A methionine on one of the target's helices lay at the heart of this site, its flexible, greasy side chain flanked by polar helix residues and the edge of a β-sheet. The target was a DUF3887 domain-containing protein from Pedobacter, possibly a single domain of it, and the binder was a nanobody. Every structure here was predicted, and every verdict on binding was computed from those models rather than measured.

Target sequence: MKRIIVVGLLSFISLTSFGQDKKVDELLNRWRDCFNKQDYKSAYELYTLGYKQKVSEGVVTKQMKEVYNMMGKLKSIKFVSYKDYVYKYTFYSKANHIEGDVSIVVSKDYQLGYLSFDSIGGTDDPPPIAN

Starting nanobody: QVQLQESGGGLVQAGGSLRLSCAASGNITRNFWMGWYRQAPGKEREFVAGIFGRSTNYADSVKGRFTISRDNAKNTVYLQMNSLKPEDTAVYYCAATRFSPLITYWGQGTQVTVSS

Computed backbone of the complex, before any changes:
């Protein structure tokens, strides 16, 4: 049962998890949609001015292309937590059988300052060695 | 700092098998993606297979024939290559990518030659 907080001035009744922000969800979904279409120019425009002053579009394009080759299309983005200014989500791509976490830092005007991936698990049995 | 050492390349007849190994030294954490790329003469380097935690993925040209796996105790990633074809001839490179910050480490490569 999600906690409902009512305050006598401006109240925020939420059906989302604690720390979840719908605008942050939408930002990540926009990034994912750009990423899945391999539209790295549009994905780059979702980042803060500060980030773009440090990292060129060409670098981001090359990096995102590498990540796309590693991960494939990202699906099933689900909020996990907000801690220490970091929003964490899980993702899953059934086509590529990839699952993991994506962590983002978001500016006050809802631009990406940071985005990174982490794995889940790592104890699958290896396939038999043929030689 | 991460160092990668490939082994297991060589000459094999079409239809045969090879198993490549990539031994990693240094601190490999669960947020590292590990994978294999290959480069044939006159072509750009292309993705072959990747492993990220328990998740794996493959280029379409190798699905069903190649299998990537990881031995965490040995800090080693493997590429089992079955039903090899002449078009699989290339230098195969191991890669390890850390996402925060985004840095990719590369091995020196190992030659795989598939004769018809």
């Amino acid at each position: 049962m999600k906690r409902i907080i009512v305050v006598g001035l401006l109240s925020f009744i939420s059906l989302t998890s604690f720390g979840q922000d719908k605008k942050v969800d939408e930002l990540l979904n926009r990034w994912r949609d750009c990423f899945n279409k391999q539209d790295y120019k549009s994905a780059y425009e979702l980042y803060t001015l500060g980030y773009k002053q440090k990292v060129s579009e060409g670098v981001v394009t090359k990096q995102m292309k590498e990540v796309y080759n590693m991960m494939g299309k990202l699906k099933s983005i689900k909020f996990v937590s907000y801690k220490d200014y970091v929003y964490k989500y899980t993702f899953y791509s059934k086509a590529n059988h990839i699952e993991g976490d994506v962590s983002i830092v978001v500016s006050k005007d809802y631009q990406l300052g940071y985005l990174s991936f982490d794995s889940i698990g790592g104890t699958d049995d290896p396939p038999p060695i043929a030689n | 700092q991460v160092q990668l050492q490939e082994s297991g390349g060589g000459l094999v007849q079409a239809g045969g098998s090879l198993r490549l190994s990539c031994a990693a030294s240094g601190n490999i954490t669960r947020n590292f993606w590990m994978g294999w790329y290959r480069q044939a003469p006159g072509k750009e380097r292309e993705f072959v297979a990747g492993i990220f935690g328990r998740s794996t993925n493959y280029a379409d040209s190798v699905k069903g024939r190649f299998t990537i796996s990881r031995d965490n105790a040995k800090n080693t990633v493997y590429l089992q290559m079955n039903s090899l074809k002449p078009e699989d001839t290339a230098v195969y490179y191991c890669a390890a990518t850390r996402f925060s910050p985004l840095i990719t480490y590369w091995g020196q490569g190992t030659q795989v030659t598939v004769s018809s």

Numbering runs sequentially along each chain, without an antibody scheme. Each variant was compared with its parent, the best design up to that point.

## Variant 1: Phe52→Leu

What Phe52→Leu did to predicted binding was leave it about as it was. In CDR2, the phenylalanine had rested against the target's Met71, Asp118 and Ser119. The pose shifted, and leucine met the target's Ile98 and Gly121 instead. The binder's Ser55 picked up target Asn96, while CDR3 lost some of its packing. One set of contacts seems to have been traded for another, and the starting design remained the parent.

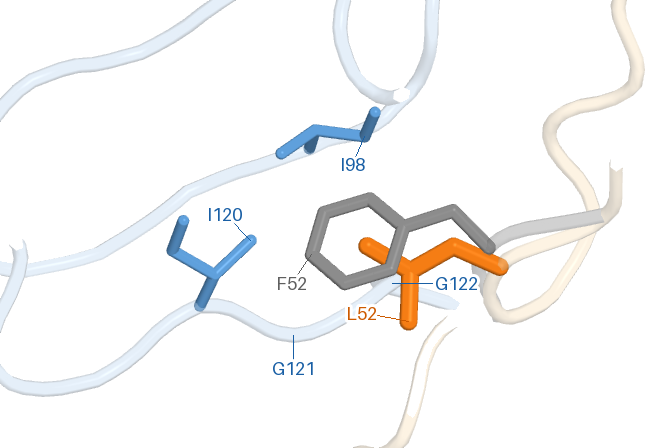
Phe52→Leu near target Ile98, Ile120 and Gly121, with the old binder laid onto the new pose, the old side chain gray, the new one orange and target residues blue. Throughout, dashed lines are the polar contacts of just the one model drawn; a bond that most other predictions lack is treated as absent in the text.

## Variant 2: Thr97→Val/Leu102→Pro

The effect of Thr97→Val/Leu102→Pro on modelled binding was strongly positive. Both positions are in CDR3. Threonine had touched the target's Met70, and valine kept that contact and added Glu66. Leucine had lain against the target's Gln63, and proline reached Val59 as well. The pose moved, bringing the binder's Trp33 onto target Val67 and Met71.

Replacing a hydroxyl with a methyl plausibly suited the methionine, and proline may have steadied the loop, but neither edit was tested alone. This variant became the parent.

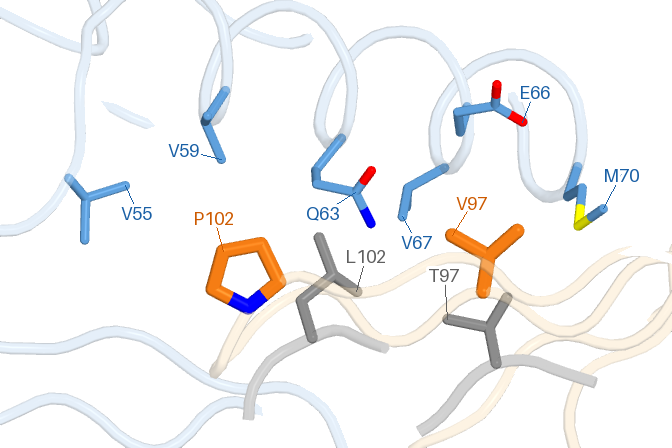
Thr97→Val/Leu102→Pro beside target Val59, Gln63, Glu66 and Met70.

## Variant 3: Arg54→Ser/Ser55→Ala

With Arg54→Ser/Ser55→Ala, predicted binding persisted essentially unchanged. At the tip of CDR2, arginine had formed a salt bridge with the target's Glu99, which serine replaced with hydrogen bonds. The old Ser55 had touched target Ile98 and bonded to the Glu99 backbone, whereas alanine lay against Glu99 and bonded through its own main chain. The salt bridge therefore appeared replaceable, at least in this pairing. The parent was kept.

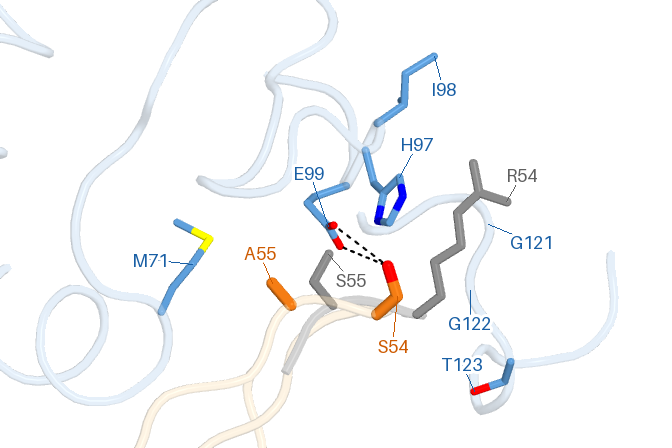
Arg54→Ser/Ser55→Ala near target His97, Ile98 and Glu99.

## Variant 4: Gly50→Phe/Ser55→Gly

The Gly50→Phe/Ser55→Gly variant looked like a worse binder than the parent in the prediction. Glycine at CDR2 position 50 had only grazed the target's Met70, and the ring made proper contact. At position 55, however, glycine gave up serine's hold on target Ile98 and Glu99. The binder's Phe47 and Val97 also lost contacts with the helix. The ring may have been too bulky, or the glycine may have loosened the loop, and the pair could not distinguish these. Neither edit was retained.

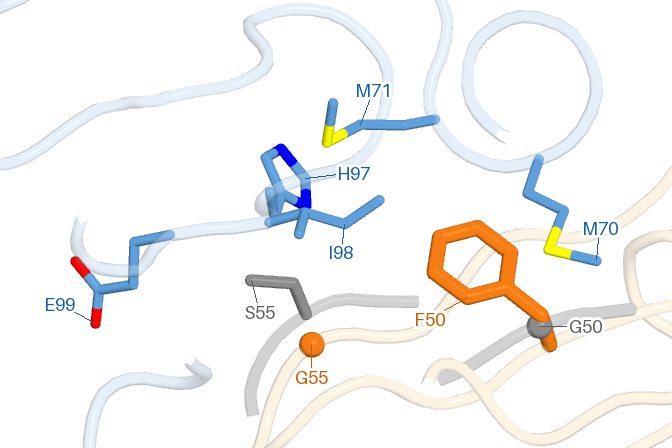
Gly50→Phe/Ser55→Gly with target Met70, His97, Ile98 and Glu99.

## Variant 5: Phe52→Ser

As a result of Phe52→Ser, predicted affinity was lost. In this parent the ring covered the target's Phe117, Asp118 and Ser119, whereas serine touched only Met71. The pose shifted, and the binder's Arg30 lost its hydrogen bonds to target Ser119. Since leucine had been tolerated in the starting design, the position probably needed hydrophobic bulk more than aromaticity itself. Phe52 stayed.

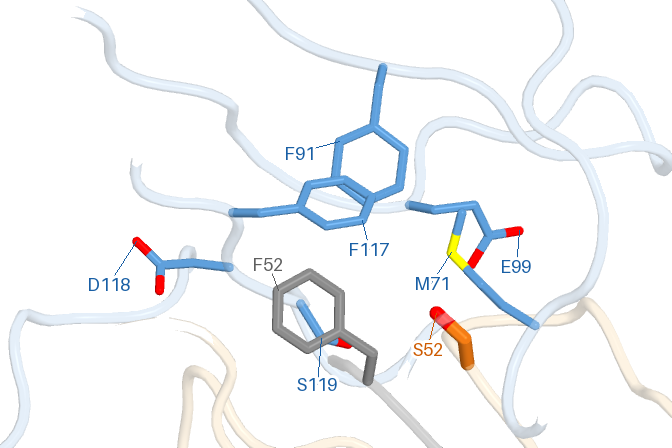
Phe52→Ser near target Met71, Phe117, Asp118 and Ser119.

## Variant 6: Trp33→Phe

The Trp33→Phe change helped binding in the model. This CDR1 residue faced a hydrophobic patch made by the target's Val67, Met70, Met71 and Phe117, and phenylalanine reached the same residues as tryptophan. Nearby, the binder's Phe52 gained target Phe91, while its Tyr37 lost Met70. The contacts alone hardly explain the improvement, though a smaller, wholly nonpolar ring may have fitted more comfortably. The edit was carried forward.

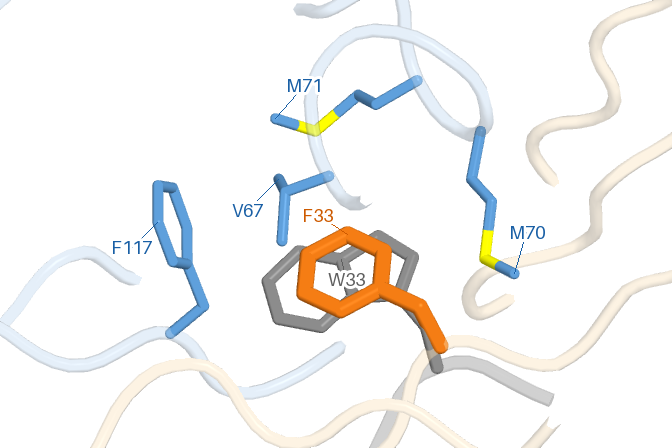
Trp33→Phe against target Val67, Met70, Met71 and Phe117.

## Variant 7: Thr56→Asn/Pro102→Tyr

What Thr56→Asn/Pro102→Tyr did to computed binding was weaken it. Position 56 in CDR2 made no consistent contact with either side chain. Tyrosine kept proline's contacts with the target's Val59 and Gln63, added Lys62 and Glu66, and hydrogen-bonded to the latter. Yet the binder's Arg98, Ile103 and Thr104 all lost their bonds to target Gln63, with only a new one from its Phe99 in return. Disturbing that network may have cost more than the ring supplied. The parent stood.

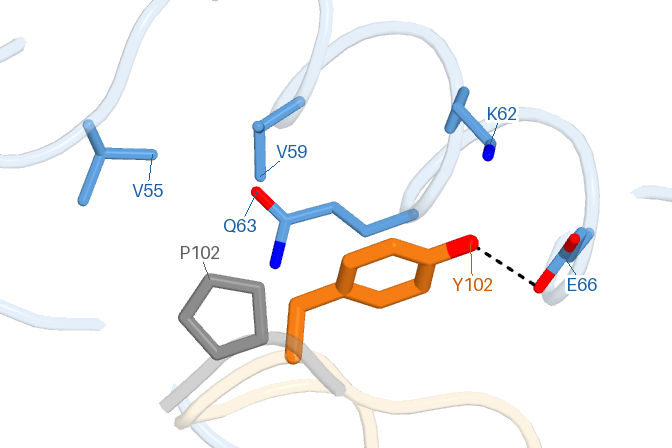
Pro102→Tyr alongside target Val59, Lys62, Gln63 and Glu66.

## Variant 8: Asn31→Gly

The effect of Asn31→Gly on predicted binding was neutral. By now this CDR1 asparagine only brushed the target's Phe117 and Asp118, and glycine did likewise. The neighbouring binder residue Arg30 settled against target Asp118 and Ser119. The amide was apparently contributing little, and the edit was not adopted.

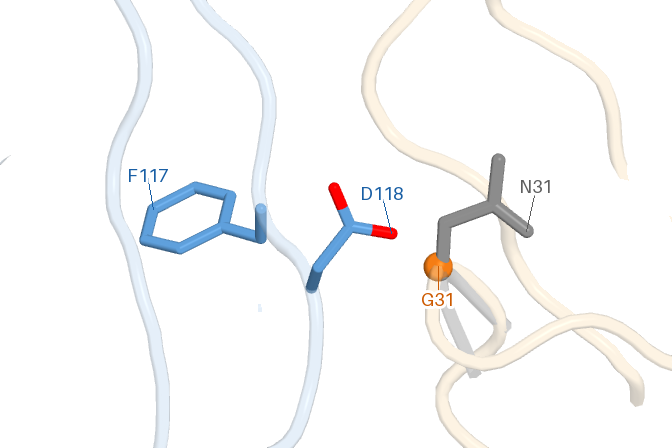
Asn31→Gly near target Phe117 and Asp118.

## Variant 9: Thr29→Asp

Under Thr29→Asp, modelled binding stayed about level with the parent's. Neither side chain at this CDR1 position engaged the target steadily, so the added charge presumably faced solvent. New contacts from the binder's Arg30 to target Ser119, and from its Arg54 to target Glu99, made no evident difference. Threonine was kept.

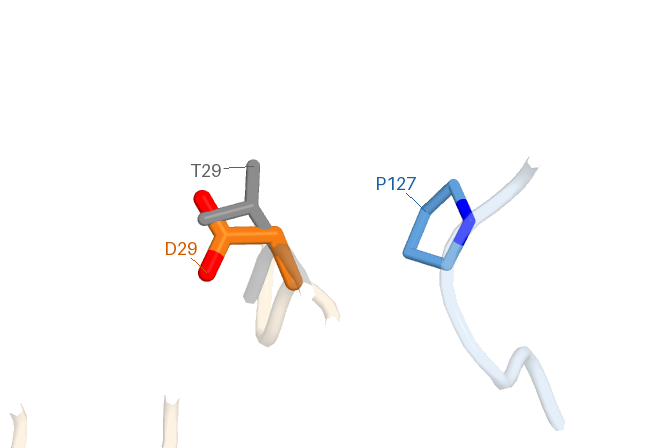
Thr29→Asp with target Pro127.

## Variant 10: Gly50→Leu

The Gly50→Leu variant looked like a better binder than the parent in the model. Leucine pressed against the target's Met70, which glycine had scarcely reached. The binder's Tyr37 took over from its Thr104 in bonding to target Glu66, and its Arg54 gained a backbone pairing with target Ile120. Binder Asn57 lost its bond to target Asn69 and its packing against Met70.

Leucine probably filled a gap beside the methionine. Phenylalanine had reached it too, but is larger and had come with a second edit. This variant became the parent.

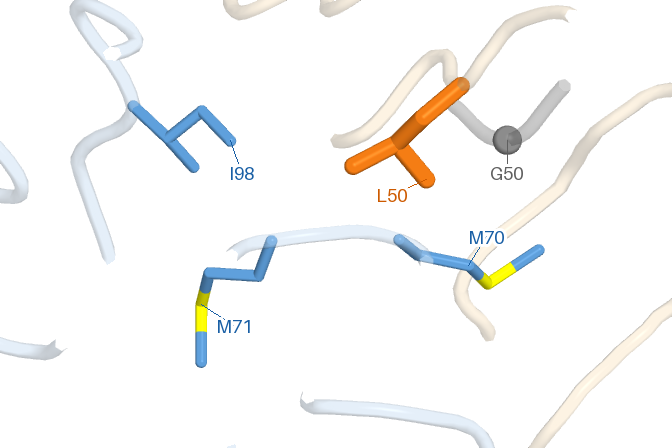
Gly50→Leu beside target Met70, Met71 and Ile98.

## Variant 11: Leu50→Arg

As a result of Leu50→Arg, a great deal of predicted affinity was lost. Like leucine, arginine lay against the target's Met70, and it even added a hydrogen bond to that residue's backbone. The bond to target Glu66 passed from the binder's Tyr37 back to its Thr104. The likely problem was burying a charge in hydrophobic surroundings, a cost that a backbone bond would hardly repay. Leucine remained.

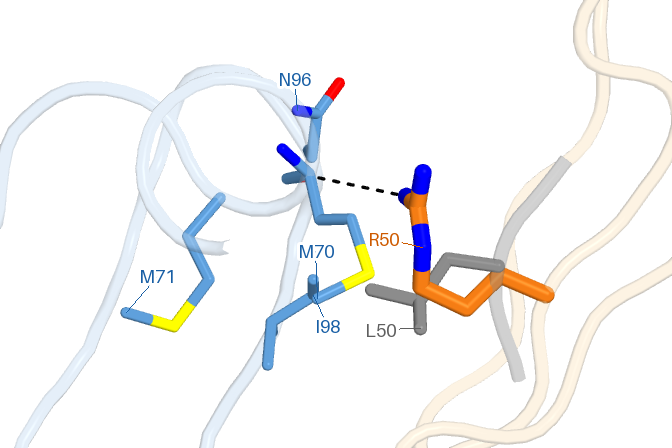
Leu50→Arg among target Met70, Met71, Asn96 and Ile98.

## Variant 12: Asn31→Arg/Thr104→Ala

The Asn31→Arg/Thr104→Ala change hurt computed binding. Where asparagine had hardly engaged the target, arginine reached out to bond with Tyr114 and the backbone of Pro126. In CDR3, alanine could not maintain threonine's hydrogen bond to the target's Gln63, and the binder's Arg54 also lost its packing against target Ile120. Weakening the Gln63 network is a plausible cause, although the arginine could have contributed. Both edits were dropped.

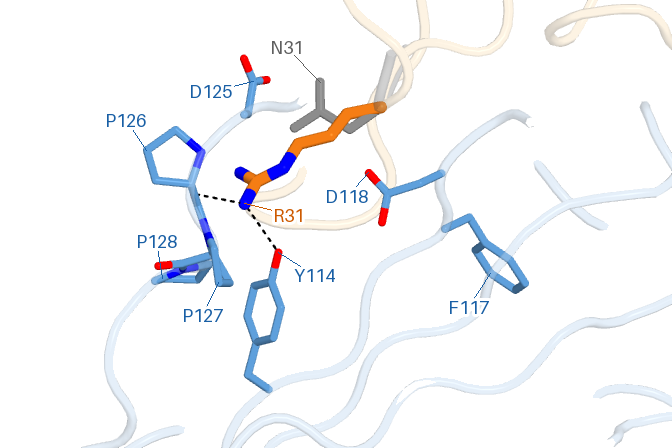
Asn31→Arg near target Tyr114, Asp118 and Pro126.

## Variant 13: Pro102→Leu/Ile103→Asp

What Pro102→Leu/Ile103→Asp did to predicted binding was weaken it sharply. Leucine retained proline's contacts with the target's Val59 and Gln63 and added Val60. Aspartate preserved isoleucine's main-chain bond to target Gln63. The contacts thus do not account for the drop. CDR3 may have missed proline's rigidity or been unsettled by the new charge. The parent was unchanged.

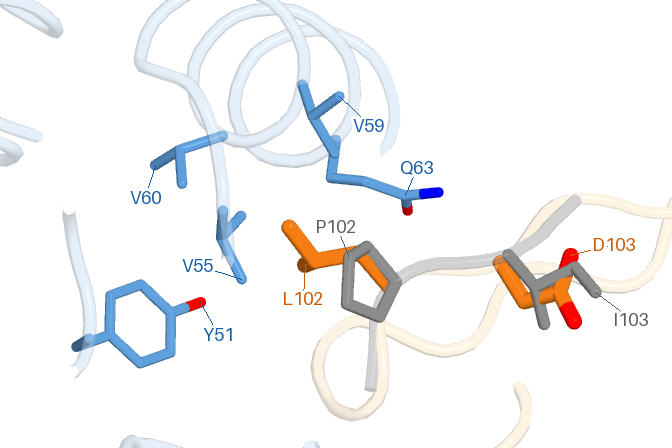
Pro102→Leu/Ile103→Asp near target Val59, Val60 and Gln63.

## Variant 14: Asn57→Leu

The effect of Asn57→Leu on modelled binding was strongly negative. This CDR2 asparagine had lain against the target's Asn96 and Ile98 while hydrogen-bonding to the backbone of Met70. Leucine, similar in size, kept the packing but could not make the bond, probably leaving a backbone group covered and without a partner. New contacts from the binder's Leu50 and Asn72 did not compensate, and asparagine stayed.

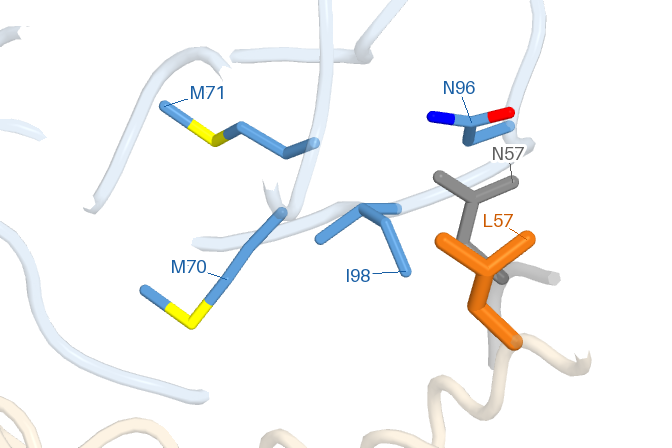
Asn57→Leu with target Met70, Asn96 and Ile98.

## Variant 15: Ser100→Arg

With Ser100→Arg, predicted binding deteriorated. In CDR3, serine had sat against the target's Tyr114 and Ser116, bonding to Tyr114 and the backbone of Leu115. Arginine touched that same strand but made none of those bonds, and the binder's Thr104 lost its bond to target Gln63. A small hydroxyl side chain seemingly let the loop approach the strand in a way the long one did not. The edit was discarded.

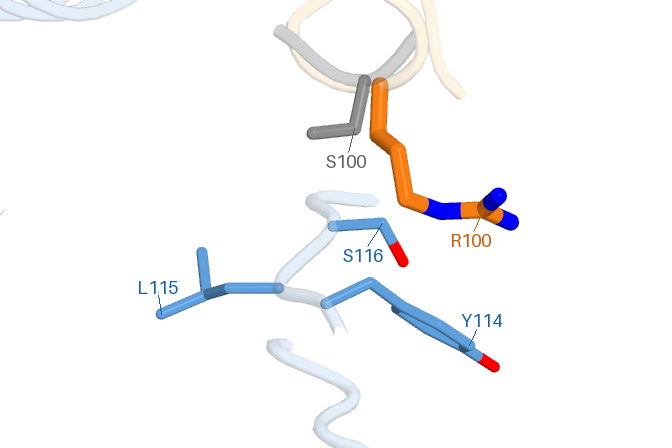
Ser100→Arg along target Tyr114, Leu115 and Ser116.

## The final design

The best design overall was variant 10, carrying Trp33→Phe/Gly50→Leu/Thr97→Val/Leu102→Pro. It was predicted to bind far better than the starting nanobody, with a confidently modelled interface.

Final nanobody: QVQLQESGGGLVQAGGSLRLSCAASGNITRNFFMGWYRQAPGKEREFVALIFGRSTNYADSVKGRFTISRDNAKNTVYLQMNSLKPEDTAVYYCAAVRFSPPITYWGQGTQVTVSS

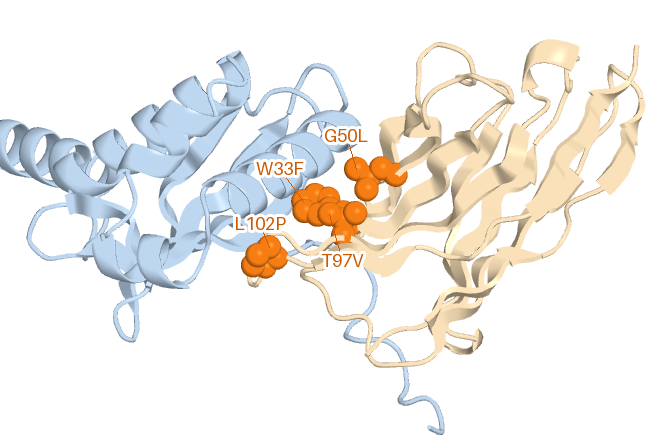
The whole final complex, with the target pale blue, the binder pale orange and side chains that differ from the start as orange spheres.

## What this target wants

The predictions favored nonpolar side chains of moderate size around the target's Met70 and the adjoining Val67, Met71 and Phe117. The binder supplied Phe33, Leu50 and Val97, with hydrophobic bulk at position 52. Its Phe99 also made broad contact, reaching target Trp31, Met64 and Leu115, but was never varied.

Around that core, the models favored specific hydrogen bonds: binder Asn57 to the target's Met70 backbone, a small Ser100 against the target's Tyr114 and Leu115, and a CDR3 gathered around target Gln63. Pro102, Ile103 and Thr104 were best left in place there, though the evidence came from paired edits. Binder positions 29, 31, 54 and 55 tolerated some substitutions.

The changes to avoid, by these predictions, were a charge at binder position 50, a small polar residue at 52, and loss of the hydrogen bonds at 57 and 100. Extra contacts did not reliably raise predicted affinity when they came with a buried charge or displaced existing bonds.